# Reading the interface between a minibinder and a YgiT-type zinc finger protein

The target, a YgiT-type zinc finger protein from Sporosarcina: MVRRRGIYEIEVLSMPLQCTLCGGTTFIHREVYMDVEPTSKEVPARLTLQSFACEVCSTTQLIQEQSHHDEPNIVYIEVDA

The starting design, an 85-residue minibinder: NLGRTLVIDIHKTKRNLTIIFTALDKNGRILGTVVVILSAKLAKTPKAIRSLTRQLLKLSMRILRERQGVDVRGVPLIFRYREDN

A model of the two together, with the target as the first chain:
Amino acid sequence: MVRRRGIYEIEVLSMPLQCTLCGGTTFIHREVYMDVEPTSKEVPARLTLQSFACEVCSTTQLIQEQSHHDEPNIVYIEVDA
Amino acid sequence: NLGRTLVIDIHKTKRNLTIIFTALDKNGRILGTVVVILSAKLAKTPKAIRSLTRQLLKLSMRILRERQGVDVRGVPLIFRYREDN
Repeated sequence: MVRRRGIYEIEVLSMPLQCTLCGGTTFIHREVYMDVEPTSKEVPARLTLQSFACEVCSTTQLIQEQSHHDEPNIVYIEVDA
Repeated sequence: NLGRTLVIDIHKTKRNLTIIFTALDKNGRILGTVVVILSAKLAKTPKAIRSLTRQLLKLSMRILRERQGVDVRGVPLIFRYREDN
């Protein structure tokens, strides 16, 4: 890939993701891991969070992709300049 | 110390636990925000929510510092909680 990171428009549960600060709709995507103290048997020892940093202002949203009860809830739409 | 504050908004619905970390300057302007959206089943009790929020606080403060240049170590924390049915 020529660029270091892909730029995406994101849909979560069929709704466009918008930056919570500036309303922007394009994001840099990364995967983030966090070790978690289990508070119950249902909590995994490690969370995988999808990180969406607003291309304009860098405001970051971390979204856990939901479990098998839901259809895949995050759609990645690569943006061509 | 720059008079900053970190506001932690916790919003629980049937499906989601949303935790929003908002760094404010001394005048109440937003310096940066981290939004975390998780399955509600990760934390079903107030104790579990508090524990998970503390762990996410560390991660979110790191993101604020590293990605947005906003340092909120040692600032006053304001927690707000809302639950929808």

The binder met the site with two main elements. Its third strand paired with the target through backbone hydrogen bonds to T60, L62 and Q64. Its helix lay across target residues V32, M34, V36 and L62, a nonpolar patch bordered by the more polar R30, E37, T39 and S58.

Each round compared one mutation with the current lead, the best design up to that point. Nothing was measured in a lab: structures and outcomes alike were computed predictions.

## The loop before the pairing strand

Round 1 made I30V in a binder loop, where isoleucine had rested against target L21. Taken alone, the variant was predicted to bind about as tightly as the starting design, which remained the current lead. Valine still reached L21, and binder S39 picked up a contact with target Q66. The extra carbon of isoleucine was apparently dispensable.

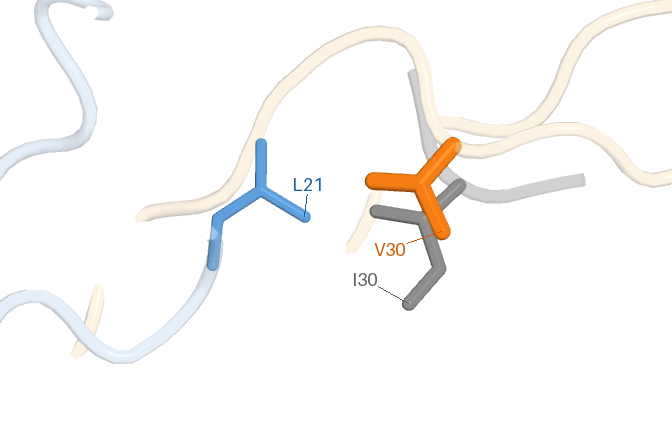
I30V beside target L21, with the old side chain in gray, the new one in orange and target residues in blue. Only one of the repeated predictions is pictured each time, with dashes for its possible hydrogen bonds; the text follows the consensus of the predictions, so the two can differ.

## The helix and strand around target M34 and L62

Round 2 made L56K in the binder's helix, replacing a leucine that lay against target M34. The mutation was a large loss for predicted binding and was dropped. The variant could not be placed reliably on the target, so its contacts were unknown. A plausible cause was the cost of taking a charged group out of water and into nonpolar surroundings.

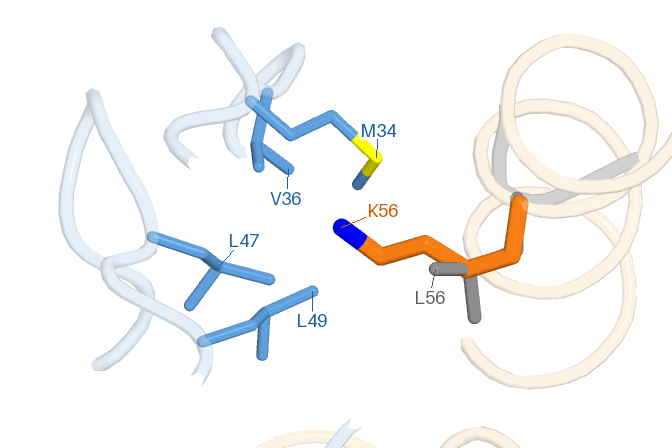
L56K laid onto the earlier design's pose, with target M34, V36, L47 and L49.

Round 3 made V36N in the binder's pairing strand, where valine touched target L62. The takeaway was that predicted binding deteriorated, so valine stayed. Asparagine still met L62, and binder S39 gained contact with target Q66. A polar amide probably made a poorer partner for leucine, and asparagine is also less suited to a strand than valine.

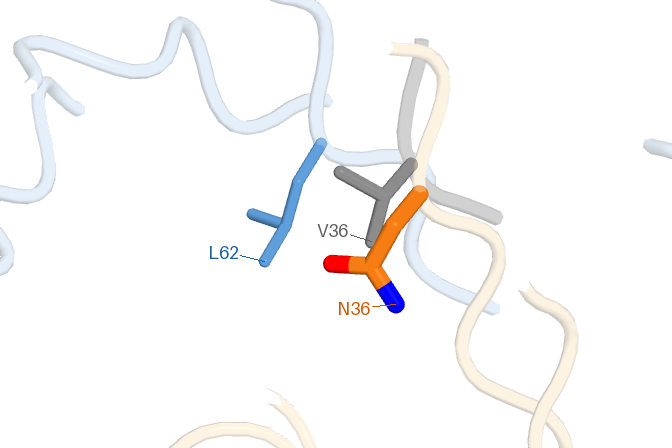
V36N beside target L62.

Round 4 made Q55A in the binder's helix. Glutamine had lain against target M34 and V36 and hydrogen-bonded to the backbone of E37. On its own, the variant was expected to bind more tightly than the current lead, and it took over that role. Of those partners alanine kept only M34, but binder L38 now reached target L47, and binder K47 reached target T39. Removing a long side chain may have let the surfaces settle together, outweighing the lost hydrogen bond.

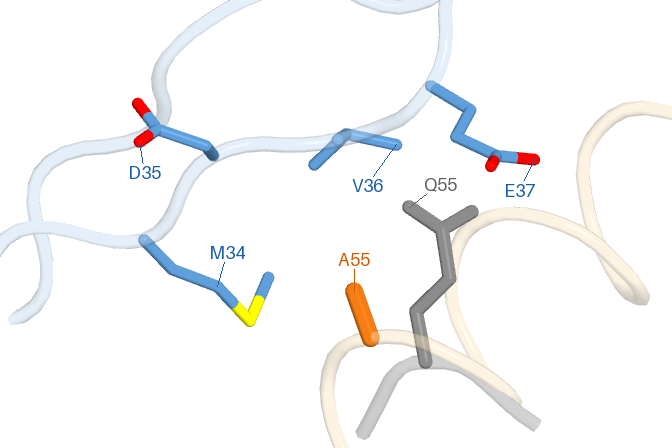
Q55A with target M34, D35, V36 and E37.

Round 5 made V34Y in the binder's strand, at another valine touching target L62. This was a large loss for modelled binding and was not kept. Tyrosine lay against target T60 instead. The backbone hydrogen bond from binder T33 to T60 disappeared, as did the contact of binder L38 with target L47. New contacts, from binder S39 to target Q66 and binder L52 to target V36, evidently did not compensate. The ring was probably too bulky for the space valine had filled.

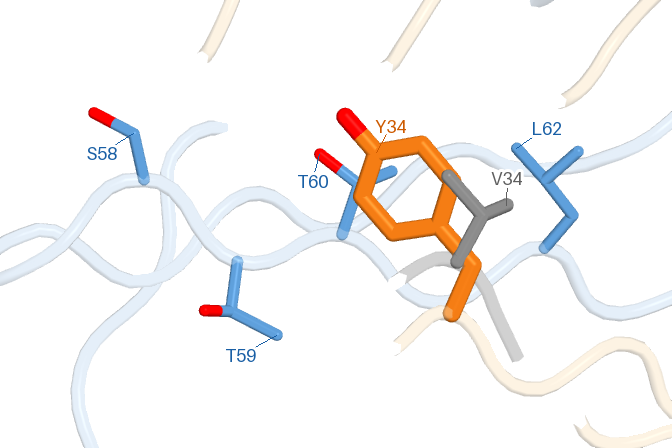
V34Y with target S58, T59, T60 and L62.

## The helix opposite target R30 and M34

Round 6 made R67E in the binder's helix. Arginine had hydrogen-bonded to target S51 while lying against target R30, another positive residue. The upshot was that predicted binding improved, and R67E joined Q55A in the current lead. Glutamate formed a salt bridge with R30. Elsewhere, binder T33 met target T59, binder L52 met target V36, and binder Q68 hydrogen-bonded to target T60. Turning repulsion into attraction was the likeliest explanation.

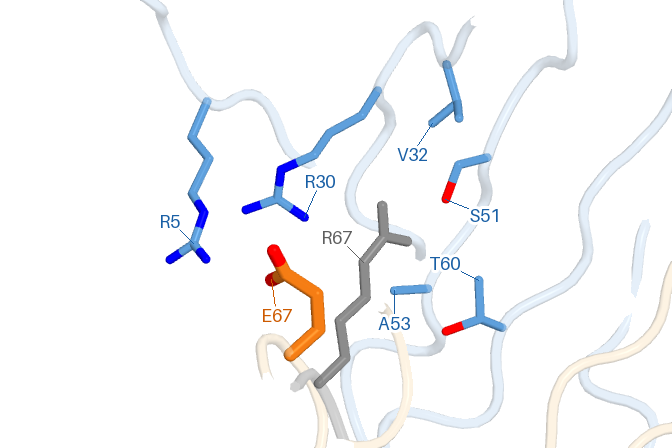
R67E with target R5, R30, V32, S51, A53 and T60.

Round 7 made L56A, shortening the binder leucine that rested on target M34. As a single change, it was predicted to bind more tightly than the current lead, which became Q55A/L56A/R67E. Alanine only grazed M34, but binder L38 now reached that methionine and binder A55 reached target V36, while binder L59 lost target V32. A small side chain may have made room for its neighbors to pack. In that light, lysine's trouble here probably came from its charge or length, since leucine itself was expendable.

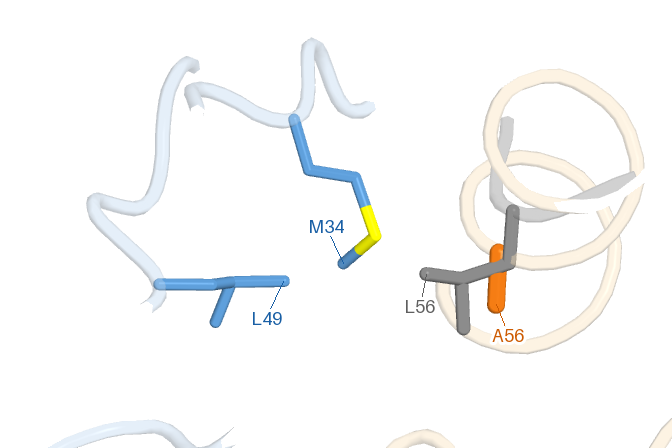
L56A with target M34 and L49.

## The side chains around target T60 and L62

Round 8 made V34Y again, now in Q55A/L56A/R67E, where the binder's valine still touched target L62. It was a large loss for predicted binding and was set aside. Tyrosine again shifted to target T60. This time binder I63 lost both T60 and L62 of the target, and binder Q68 lost its hydrogen bond to T60. Different contacts suffered in the two backgrounds, but both results suggested crowding by the ring.

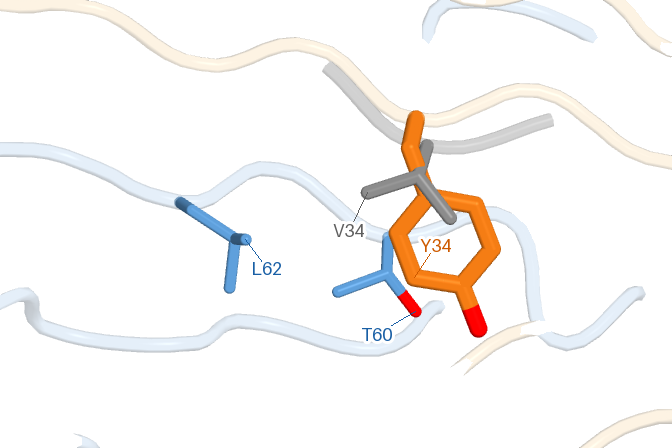
V34Y with target T60 and L62.

Round 9 made I63V in the binder's helix, where isoleucine spanned target T60 and L62. The takeaway was that computed binding held steady, leaving the current lead unchanged. Valine kept T60 but no longer reached L62. That contact may have mattered little because several other binder side chains already surrounded the leucine.

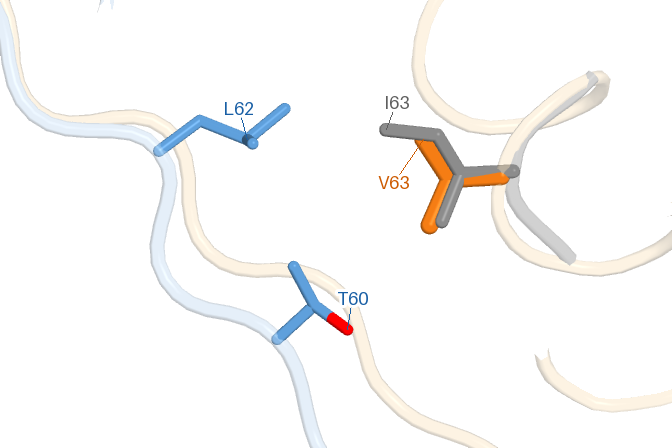
I63V with target T60 and L62.

Round 10 made V36I, enlarging a binder strand residue that lay on target L62. By itself, the variant was expected to bind about as tightly as the current lead, and it was not adopted. Isoleucine held on to L62, while binder V34 and L59 lost it and L59 regained target V32. Unlike asparagine, isoleucine preserved a nonpolar, beta-branched side chain, which seemed to be what this position needed.

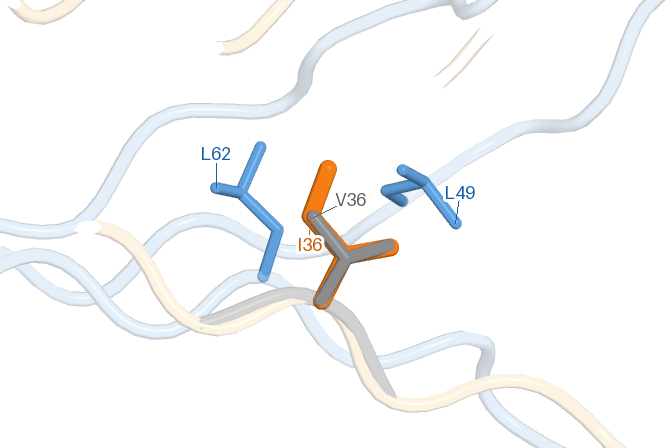
V36I with target L49 and L62.

## Contacts along the target's loops

Round 11 made R15N in a binder loop, where arginine only brushed target Q66. The mutation was binding-neutral in the prediction, and the current lead stood. Asparagine had no consistent contact with the target. With so little interaction before or after, the position probably contributed little.

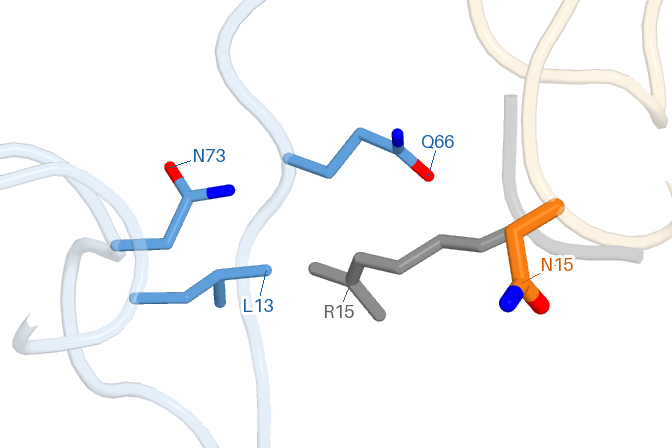
R15N with target L13, Q66 and N73.

Round 12 made L52V in the binder's helix, where leucine nestled against target V36 and V43. The upshot was that predicted binding held steady, so leucine was retained. Valine made only glancing contact with target M34, V36 and V43. Looser packing might have been costly, and the contacts did not explain why it was tolerated.

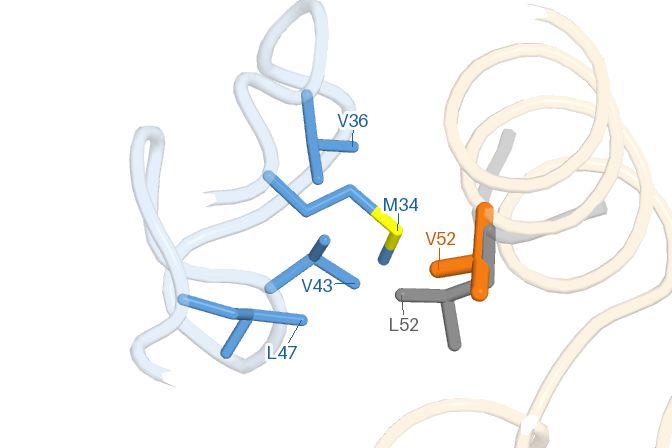
L52V with target M34, V36, V43 and L47.

Round 13 made S39K in the binder's pairing strand. Serine had touched target Q66 and formed a backbone hydrogen bond to Q64. Taken alone, the variant was predicted to bind about as well as the current lead, and it was not carried forward. Lysine preserved both interactions and also lay against Q64. The main contribution here probably came from the backbone, which either residue could supply.

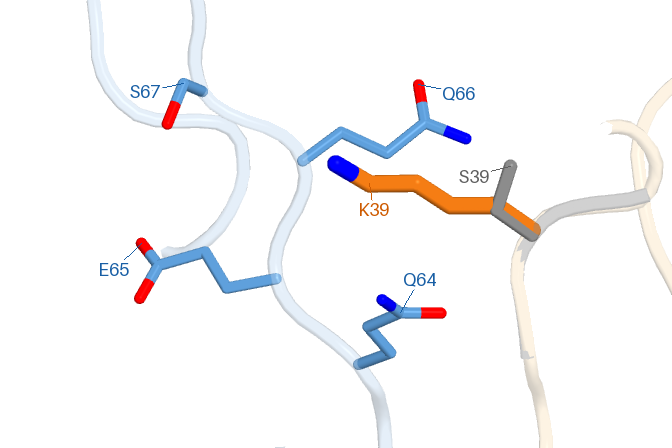
S39K with target Q64, E65, Q66 and S67.

## The target's strands and their nonpolar face

Round 14 made A55S, adding a hydroxyl to the binder alanine that touched target M34 and V36. It was neutral for modelled binding, and alanine stayed. Serine kept both contacts and hydrogen-bonded to the backbone of target D35, while binder L42 gained target V43. Across glutamine, alanine and serine, small size seemed to count for more than hydrogen bonding.

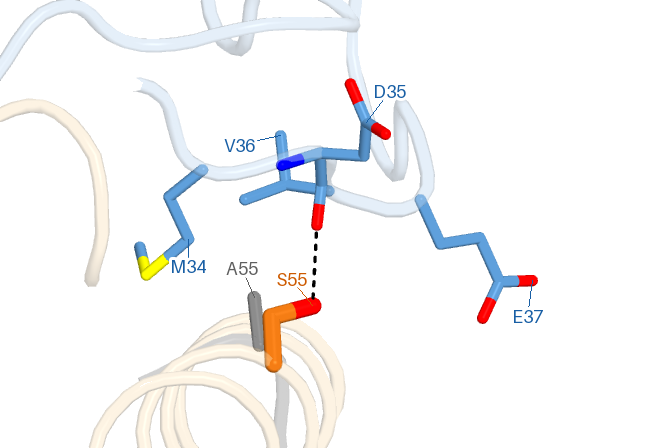
A55S with target M34, D35, V36 and E37.

Round 15 made I37L in the binder's strand. Isoleucine had rested on target I63, with its backbone paired to target L62 and Q64. The takeaway was that predicted binding held steady, with no change of lead. Leucine reproduced all these interactions, suggesting that the exact branching of this nonpolar side chain was unimportant.

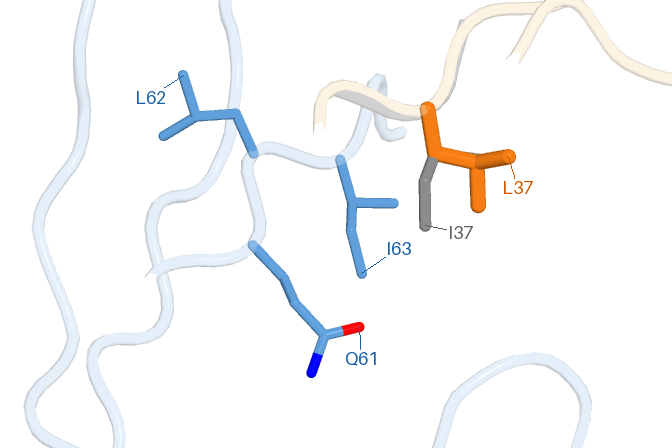
I37L with target Q61, L62 and I63.

Round 16 made L59A in the binder's helix, where leucine bridged target M34 and L62. On its own, the variant was expected to bind about as tightly as the current lead, and it was not kept. Alanine scarcely reached M34, while binder L38 gained contact with target L49. Repacking nearby may have offset what was removed.

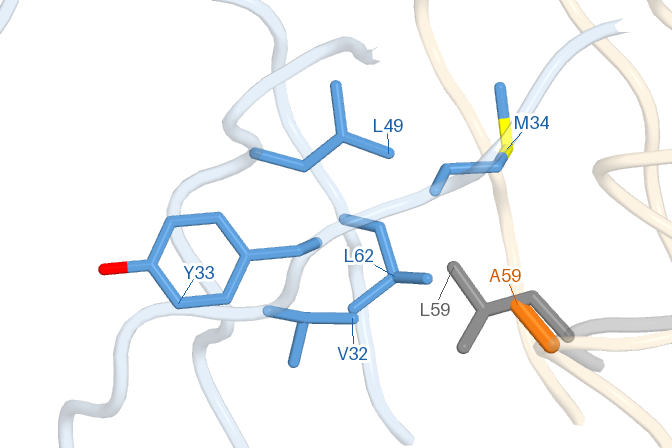
L59A with target V32, Y33, M34, L49 and L62.

Round 17 made L59K, replacing the same binder leucine between target M34 and L62. The mutation was predicted to be binding-neutral, so the current lead stood. Lysine lay along target V32 and M34 and hydrogen-bonded to the backbone of Y33. Its carbon chain probably stood in for leucine while its charged tip found a polar partner, an arrangement that may have been unavailable at binder position 56.

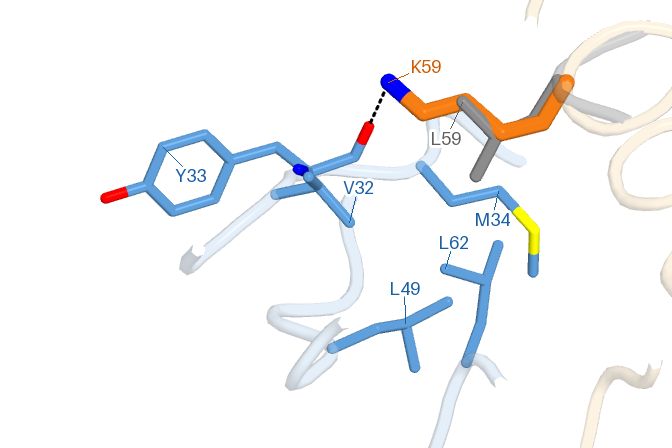
L59K with target V32, Y33, M34, L49 and L62.

## The whole interface

The best design in the series was Q55A/L56A/R67E: NLGRTLVIDIHKTKRNLTIIFTALDKNGRILGTVVVILSAKLAKTPKAIRSLTRAALKLSMRILREEQGVDVRGVPLIFRYREDN

It was predicted to bind far better than the starting design, with a confidently modelled interface. All three mutations lay in the helix, and the pairing strand kept its sequence. In this complex, binder R54 also formed a salt bridge with target E37, binder S51 hydrogen-bonded to the backbone of E37, and binder N16 hydrogen-bonded to target Q66.

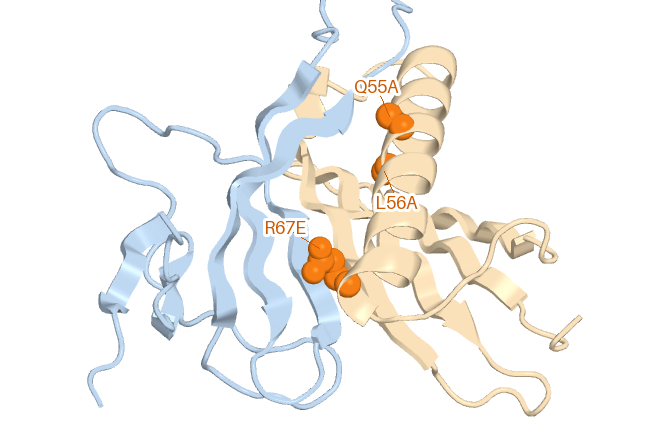
The final complex, with the target in pale blue, the binder in pale orange and side chains that differ from the start as orange spheres.

For this target, the predictions favored a binder strand whose backbone, at positions 33, 35, 37 and 39, bonded along target T60, L62 and Q64. Facing target L62, they favored compact nonpolar side chains: valine at binder position 34, and valine or isoleucine at 36. On the binder's helix they favored small residues near target M34, namely alanine or serine at 55 and alanine at 56, together with glutamate at 67 to complement target R30.

Binder positions 15, 30, 37, 39, 52, 59 and 63 accepted the single substitutions tried, without clear predicted benefit. The choices to avoid in the binder, according to the predictions, were above all tyrosine at 34 and lysine at 56, followed by asparagine at 36, the larger glutamine and leucine at 55 and 56, and a positive charge facing target R30.